The target was a MarR family transcriptional regulator from Streptomycetaceae.

Target sequence: MTDQHPGSRSAPLTSPDEVATALLTAVESLVVLWGRAHQAPGTTVSTSQLRALITIDRHRRIHLRGLAEELGAAASVTSRICDRLQTAGLIDRDVGEADRRQVILRLTREGAALLAELRERRRAGLRATLAGMAPAARASLLAGLEEYHRAAEPVAQPVAPPVAQPVAQPAAQPVAPTGHDAAPAG

Starting binder sequence: DDDAFRELRSLVRSASRRSPHTAVIAKLLLEVVEPSRRSREDDDDDDDYSDELLNNAMDFLADLELDD

Predicted starting complex, target first:
């Protein structure tokens, strides 16, 4: 009574070109949905100001020249960003005791609280989206991203030369170093 | 507009240096946003959509750097 051929629709059916197009469309849709789900993630600070806050938080204390280097910005541009953040009460800016040309930056309590709020908002949005997915779909998403990352990694060892069209073998990934005190102080 | 895309590219470059997973996401976002700008026509909704997409991508990339 059933005249459908079984099973042929469960496998991936699309070429890499078709998948790439669908992936870019899906990424675009997710970015739009992400932006609309956030209530106003940047109403207090601009994107440039947010980058500065994150960088200062990561280093705990950083001098102005180091911040400019991390942001890839001129010192004058970085100084103006810091002026606005200090006026907003989000960072403290001290001069060095022995050398007044050294400006040391750190977050205020209010600046740290803003970043903590943004982190929780991001985490809550992710949790809500993942909770709406079937468990198998969540697992497939994670596995797909891991496989994509592995395939995009540059070839670490030479493949055997020119037997056929070269196919990069997955490189054995070295164990990532365990983090230590890596932040340099000025 | 040129300043916004310069900032987007700076964010992508920064994200790409932070971790390999972030680099994949950042490059995909750039692939999505740049053609949207170049495909603009005299459609009223396209200008608002392209600006929304650009701003969302920039905010998303900056937000990714919240994770250590």
């Amino acid at each position: 009574m059933t005249d459908q051929h079984p099973g042929s629709r469960s496998a991936p059916l699309t070429s890499p070109d078709e998948v790439a197009t669908a992936l870019l469309t899906a990424v675009e849709s997710l970015v739009v949905l992400w932006g609309r789900a956030h209530q106003a993630p940047g109403t207090t600070v601009s994107t440039s100001q947010l980058r500065a806050l994150i960088t200062i938080d990561r280093h705990r204390r950083i001098h102005l020249r180091g911040l400019a280097e991390e942001l890839g910005a001129a010192a004058s541009v970085t100084s103006r960003i810091c002026d606005r953040l200090q006026t907003a009460g989000l960072i403290d800016r001290d001069v060095g005791e022995a050398d007044r040309r050294q400006v040391i930056l750190r977050l205020t309590r209010e600046g740290a609280a803003l970043l903590a709020e943004l982190r929780e908002r991001r985490r809550a949005g992710l949790r809500a989206t993942l909770a709406g997915m079937a468990p198998a779909a969540r697992a497939s998403l994670l596995a797909g991203l891991e496989e994509y990352h592995r395939a995009a990694e540059p070839v670490a060892q030479p493949v055997a030369p020119p037997v056929a069209q070269p196919v990069a073998q997955p490189a054995a990934q070295p164990v990532a170093p365990t983090g230590h005190d890596a932040a340099p102080a000025g | 507009d040129d300043d916004a895309f310069r900032e987007l590219r700076s964010l992508v470059r920064s994200a790409s240096r932070r971790s390999p997973h972030t680099a994949v996401i950042a490059k995909l976002l750039l692939e999505v946003v740049e053609p949207s700008r170049r495909s603009r026509e005299d459609d009223d909704d396209d200008d608002d959509y392209s600006d929304e997409l650009l701003n969302n991508a920039m905010d998303f990339l900056a937000d990714l750097e919240l994770d250590d």

All structures and binding effects described here were predicted by computation, and none was measured.

Trial 1 changed the binder's L to V at position 29 and P to R at position 35, and came out ahead in the prediction. In helix 2, V29 kept the leucine's contact with target V31. R35 reached target L24, whereas the proline had made no steady contact. The added packing may have helped, but neither mutation was tested alone. This variant became the working design.

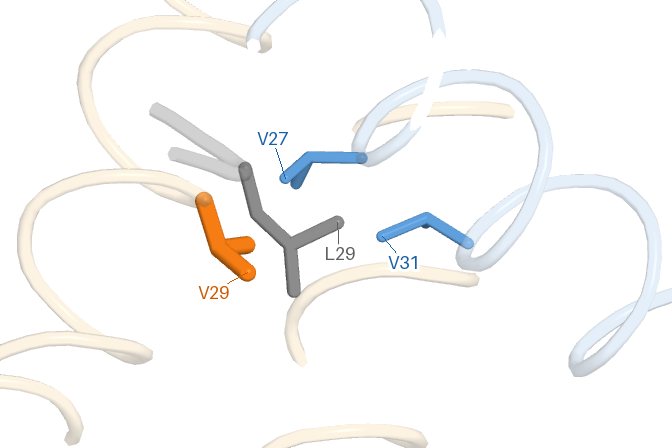
L to V at position 29 near target V27 and V31, with the old side chain gray, the new one orange and target residues blue. In every panel, a dashed line is a polar contact in that particular model; the text follows the consensus of the predictions, so the two can differ.

Trial 2, Y to L at position 49 with L to Q at position 66, was disfavored by the calculation. In helix 3, Y49 had hydrogen-bonded to target E28, and L66 had rested against target I54 and R119. The variant could not be placed reliably on the target and was dropped. Losing the tyrosine hydroxyl or making a hydrophobic contact polar could each have been costly.

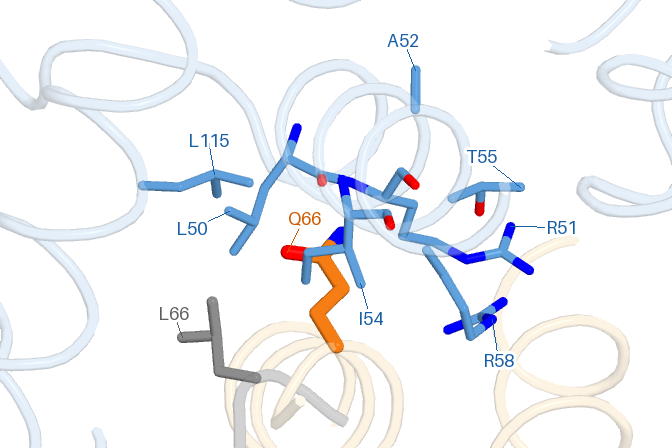
L to Q at position 66, overlaid on the earlier pose near target L50, I54 and L115.

Trial 3 combined E to Q at position 7 and D to N at position 63, and was predicted to be helpful. Q7, in helix 1, traded contacts with target S48 for a backbone hydrogen bond with target R51. N63 stayed against target W34 and R122, with a backbone hydrogen bond replacing the salt bridge to R122. That charge pair therefore seemed dispensable. Both mutations were carried forward.

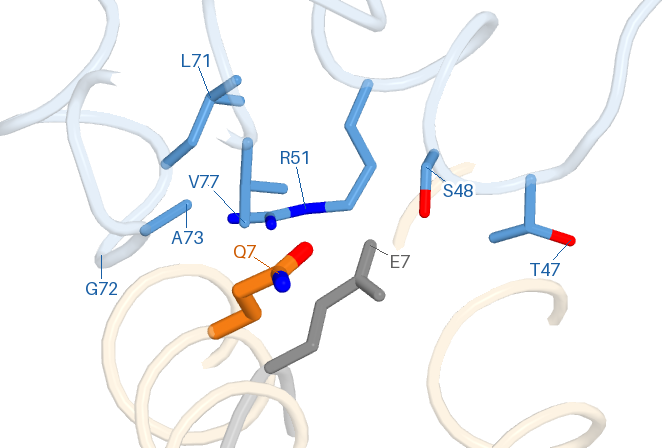
E to Q at position 7 near target S48, R51 and A73.

Trial 4, L to I at position 28, was predicted to be harmless but no improvement. The helix 2 isoleucine still touched target L23 and V27, though no longer Y148, suggesting that either aliphatic shape suited this hydrophobic patch. Leucine stayed.

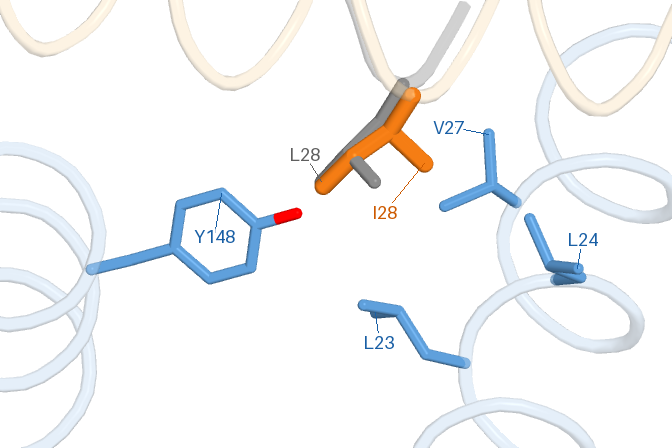
L to I at position 28 near target L23, V27 and Y148.

In trial 5, A to I at position 62 and N to F at position 63 came out about level in the prediction. I62 extended the alanine's contact with target L50 to T47 and R51. F63 lay against target W34 and R122 but lacked the hydrogen bond. A gain and a loss may have cancelled, and neither mutation was kept.

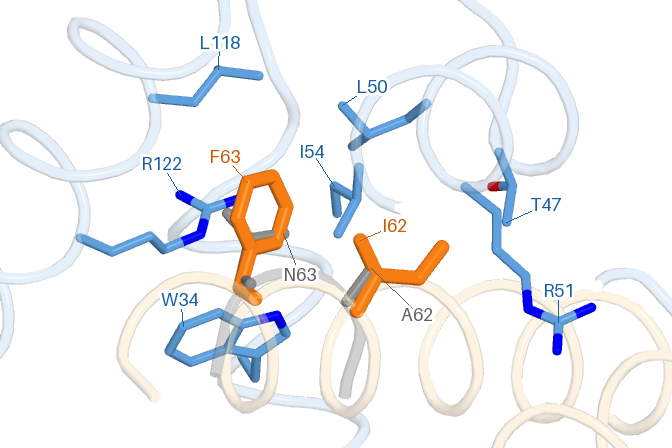
A to I at position 62 and N to F at position 63 near target W34, L50 and R122.

Trial 6 made a single mutation, A to V at position 62, and yielded a design expected to be a stronger binder. Valine reached target T47, L50 and R51, probably filling space that alanine had left open. Elsewhere, binder R17 gained a salt bridge with target E70. V62 joined the working design.

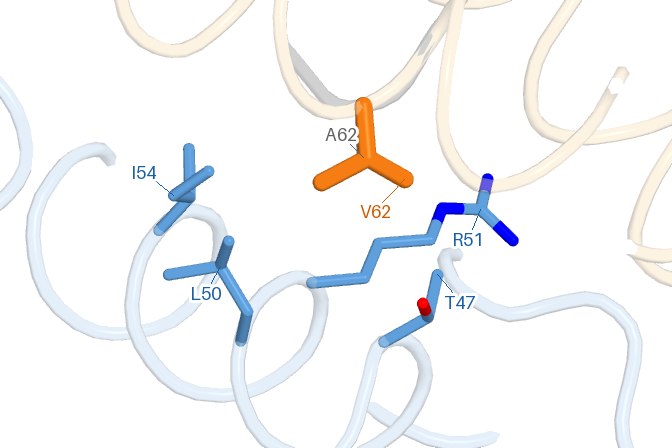
A to V at position 62 near target T47, L50 and R51.

Trial 7, V to Y at position 32, fell far behind in the prediction. The helix 2 valine had nestled against target L24, V27 and E28. Tyrosine hydrogen-bonded to E28 but lost the other two, while binder R35, Y49 and L53 each lost an interaction with E28. The ring was probably too bulky for the site, and valine was retained.

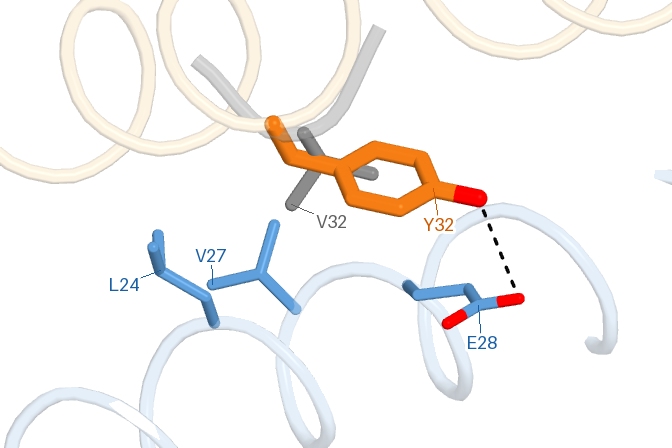
V to Y at position 32 near target L24, V27 and E28.

For trial 8, P to D at position 20 with L to F at position 28, the calculation disfavored the variant. D20 remained against target H149 and added a hydrogen bond to it. F28 kept target L23 and V27 and also touched Y148. These added contacts did not explain the decline, and the pair was discarded.

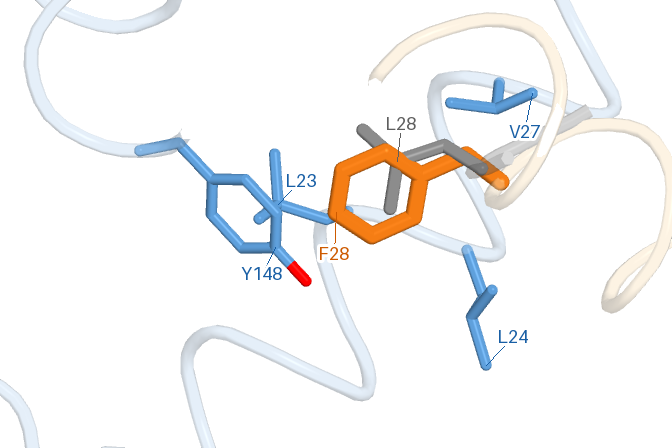
L to F at position 28 near target L23, V27 and Y148.

Trial 9 paired R to Y at position 17 with N to V at position 56, and left predicted binding about the same. Y17, in helix 1, lost the salt bridge to target E70 and found no steady partner. V56, in helix 3, added target V31 to its contact with G35, but binder V29 and L53 lost V31, so packing there may simply have been redistributed. The working design was unchanged.

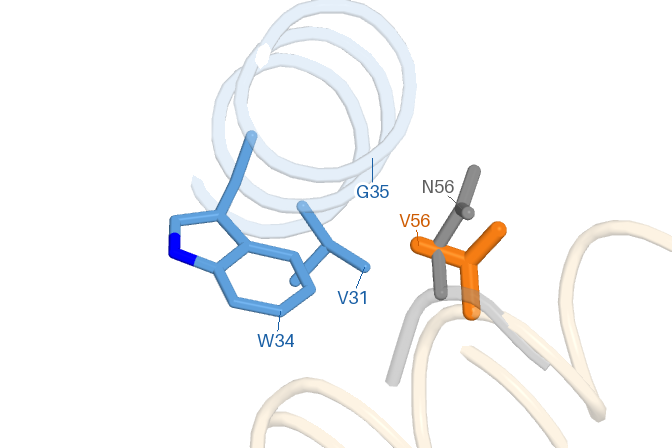
N to V at position 56 near target V31, W34 and G35.

Trial 10, R to I at position 35, was neutral in the calculation. Arginine had lain against target L24 and formed a salt bridge with target E28, whereas isoleucine only grazed L24. Those interactions apparently contributed little, although arginine was kept.

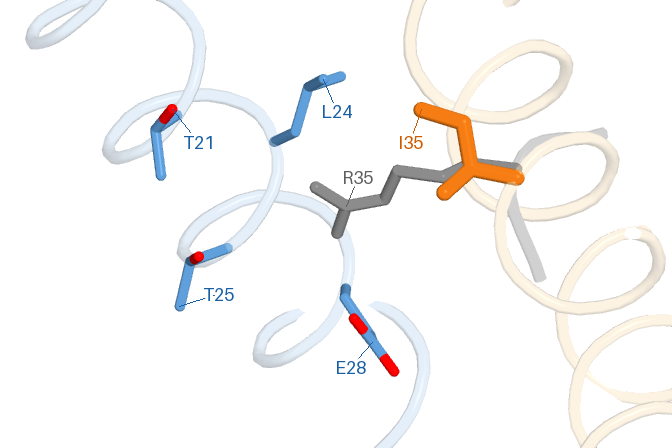
R to I at position 35 near target L24 and E28.

Trial 11 introduced E to D at position 31 and A to L at position 57, and was predicted to be very harmful. E31 had contacted target L24, and A57 had only brushed target V31. No dependable binding arrangement emerged, and both mutations were dropped. Aspartate may have been too short, or leucine may have crowded helix 3.

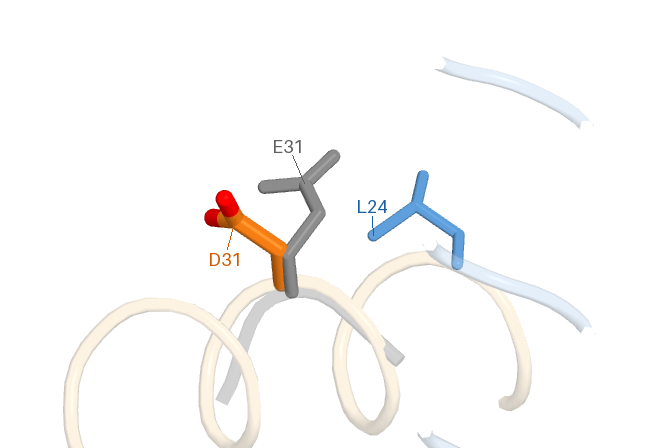
E to D at position 31 near target L24.

With R to K at position 6 and L to Y at position 28, trial 12 was expected to give a much weaker binder. K6 lost the arginine's contact with target G72. Y28 touched target L24 and Y148 as well as L23 and V27, while binder R17 and R35 lost their salt bridges. As in trial 8, a ring at position 28 may have fitted poorly, but neither trial isolated it. The variant was set aside.

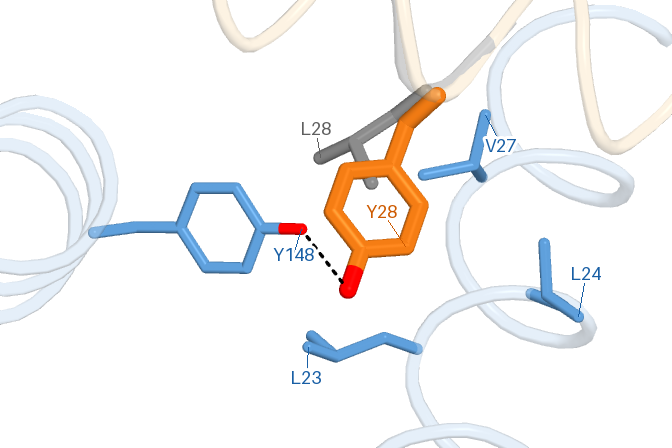
L to Y at position 28 near target L23, L24, V27 and Y148.

Trial 13, V to K at position 32 with F to H at position 60, was strongly disfavored by the calculation. V32 had contacted target L24, V27 and E28, and F60 had rested on target W34. The variant's placement was too uncertain to assign contacts, and it was not kept. Both mutations made hydrophobic contacts more polar, a plausible cause.

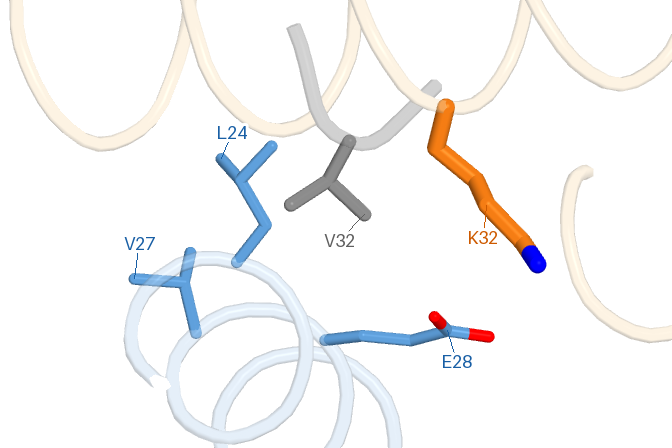
V to K at position 32, overlaid on the earlier pose near target L24, V27 and E28.

In trial 14, D to L at position 67 came out ahead in the prediction. Near the end of helix 3, a salt bridge with target R123 gave way to packing against target R122 and R123. Arginine has a long aliphatic stem, and covering it may have been worth more than pairing with its charge. L67 was adopted.

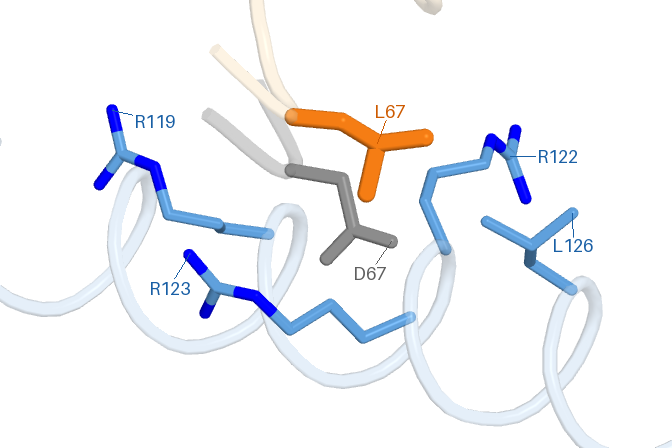
D to L at position 67 near target R122 and R123.

Trial 15 changed H to A at position 21 and L to I at position 67, and the calculation favored the result. In helix 2, A21 contacted target L145 where the histidine had touched H149, and binder V24 also reached L145. I67 kept target R122 and R123, added L126 and formed a backbone hydrogen bond with R123. Better hydrophobic packing at either site could account for the gain, and both mutations entered the working design.

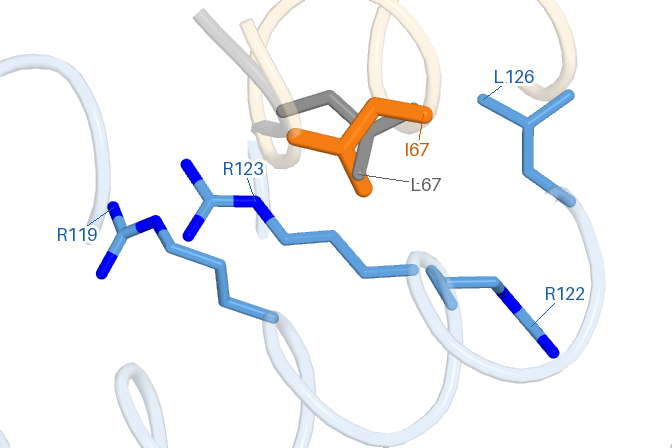
L to I at position 67 near target R122, R123 and L126.

Trial 16, R to N at position 35, made no appreciable difference in the prediction. Asparagine made only marginal contact with target L24, against which arginine had packed, again suggesting a tolerant position. Arginine remained.

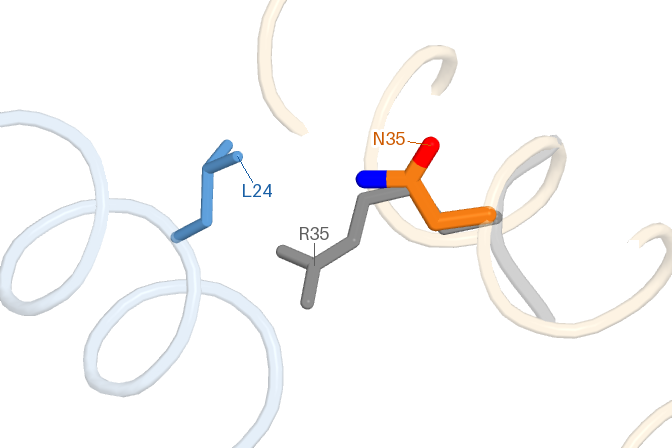
R to N at position 35 near target L24.

The best design overall came from trial 15. It had a confidently modelled interface and was expected to be a much stronger binder than the starting design.

Final binder sequence: DDDAFRQLRSLVRSASRRSPATAVIAKLVLEVVERSRRSREDDDDDDDYSDELLNNAMDFLVNLELID

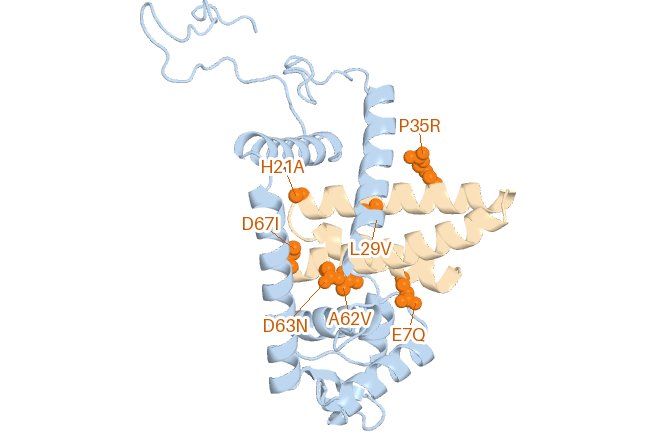
The final complex, with the target pale blue, the binder pale orange and side chains that differ from the start as orange spheres.

Overall, the predictions favored aliphatic side chains of modest size against this target. On binder helix 2, these were valine at position 32 against target L24, V27 and E28, and leucine or isoleucine at 28 against target L23 and V27, with A21 and V24 on target L145. On helix 3, they were valine at 62 against target T47, L50 and R51, and leucine or isoleucine at 67 along target R122 and R123. These two positions gave the only gains traceable to single mutations.

The favored design also retained F60 on target W34, L66 among target I54, L115 and L118, and hydrogen bonds from Y49 to target E28, Q7 to target R51 and N63 to target R122, although none was tested alone. Position 35 tolerated varied side chains, and the salt bridges from positions 35, 63 and 67 appeared dispensable. The predictions argued most clearly against tyrosine at 32. On the weaker evidence of paired mutations, they also disfavored aromatic rings at 28, more polar residues at 32, 60 or 66, leucine at 49, and aspartate at 31 combined with leucine at 57.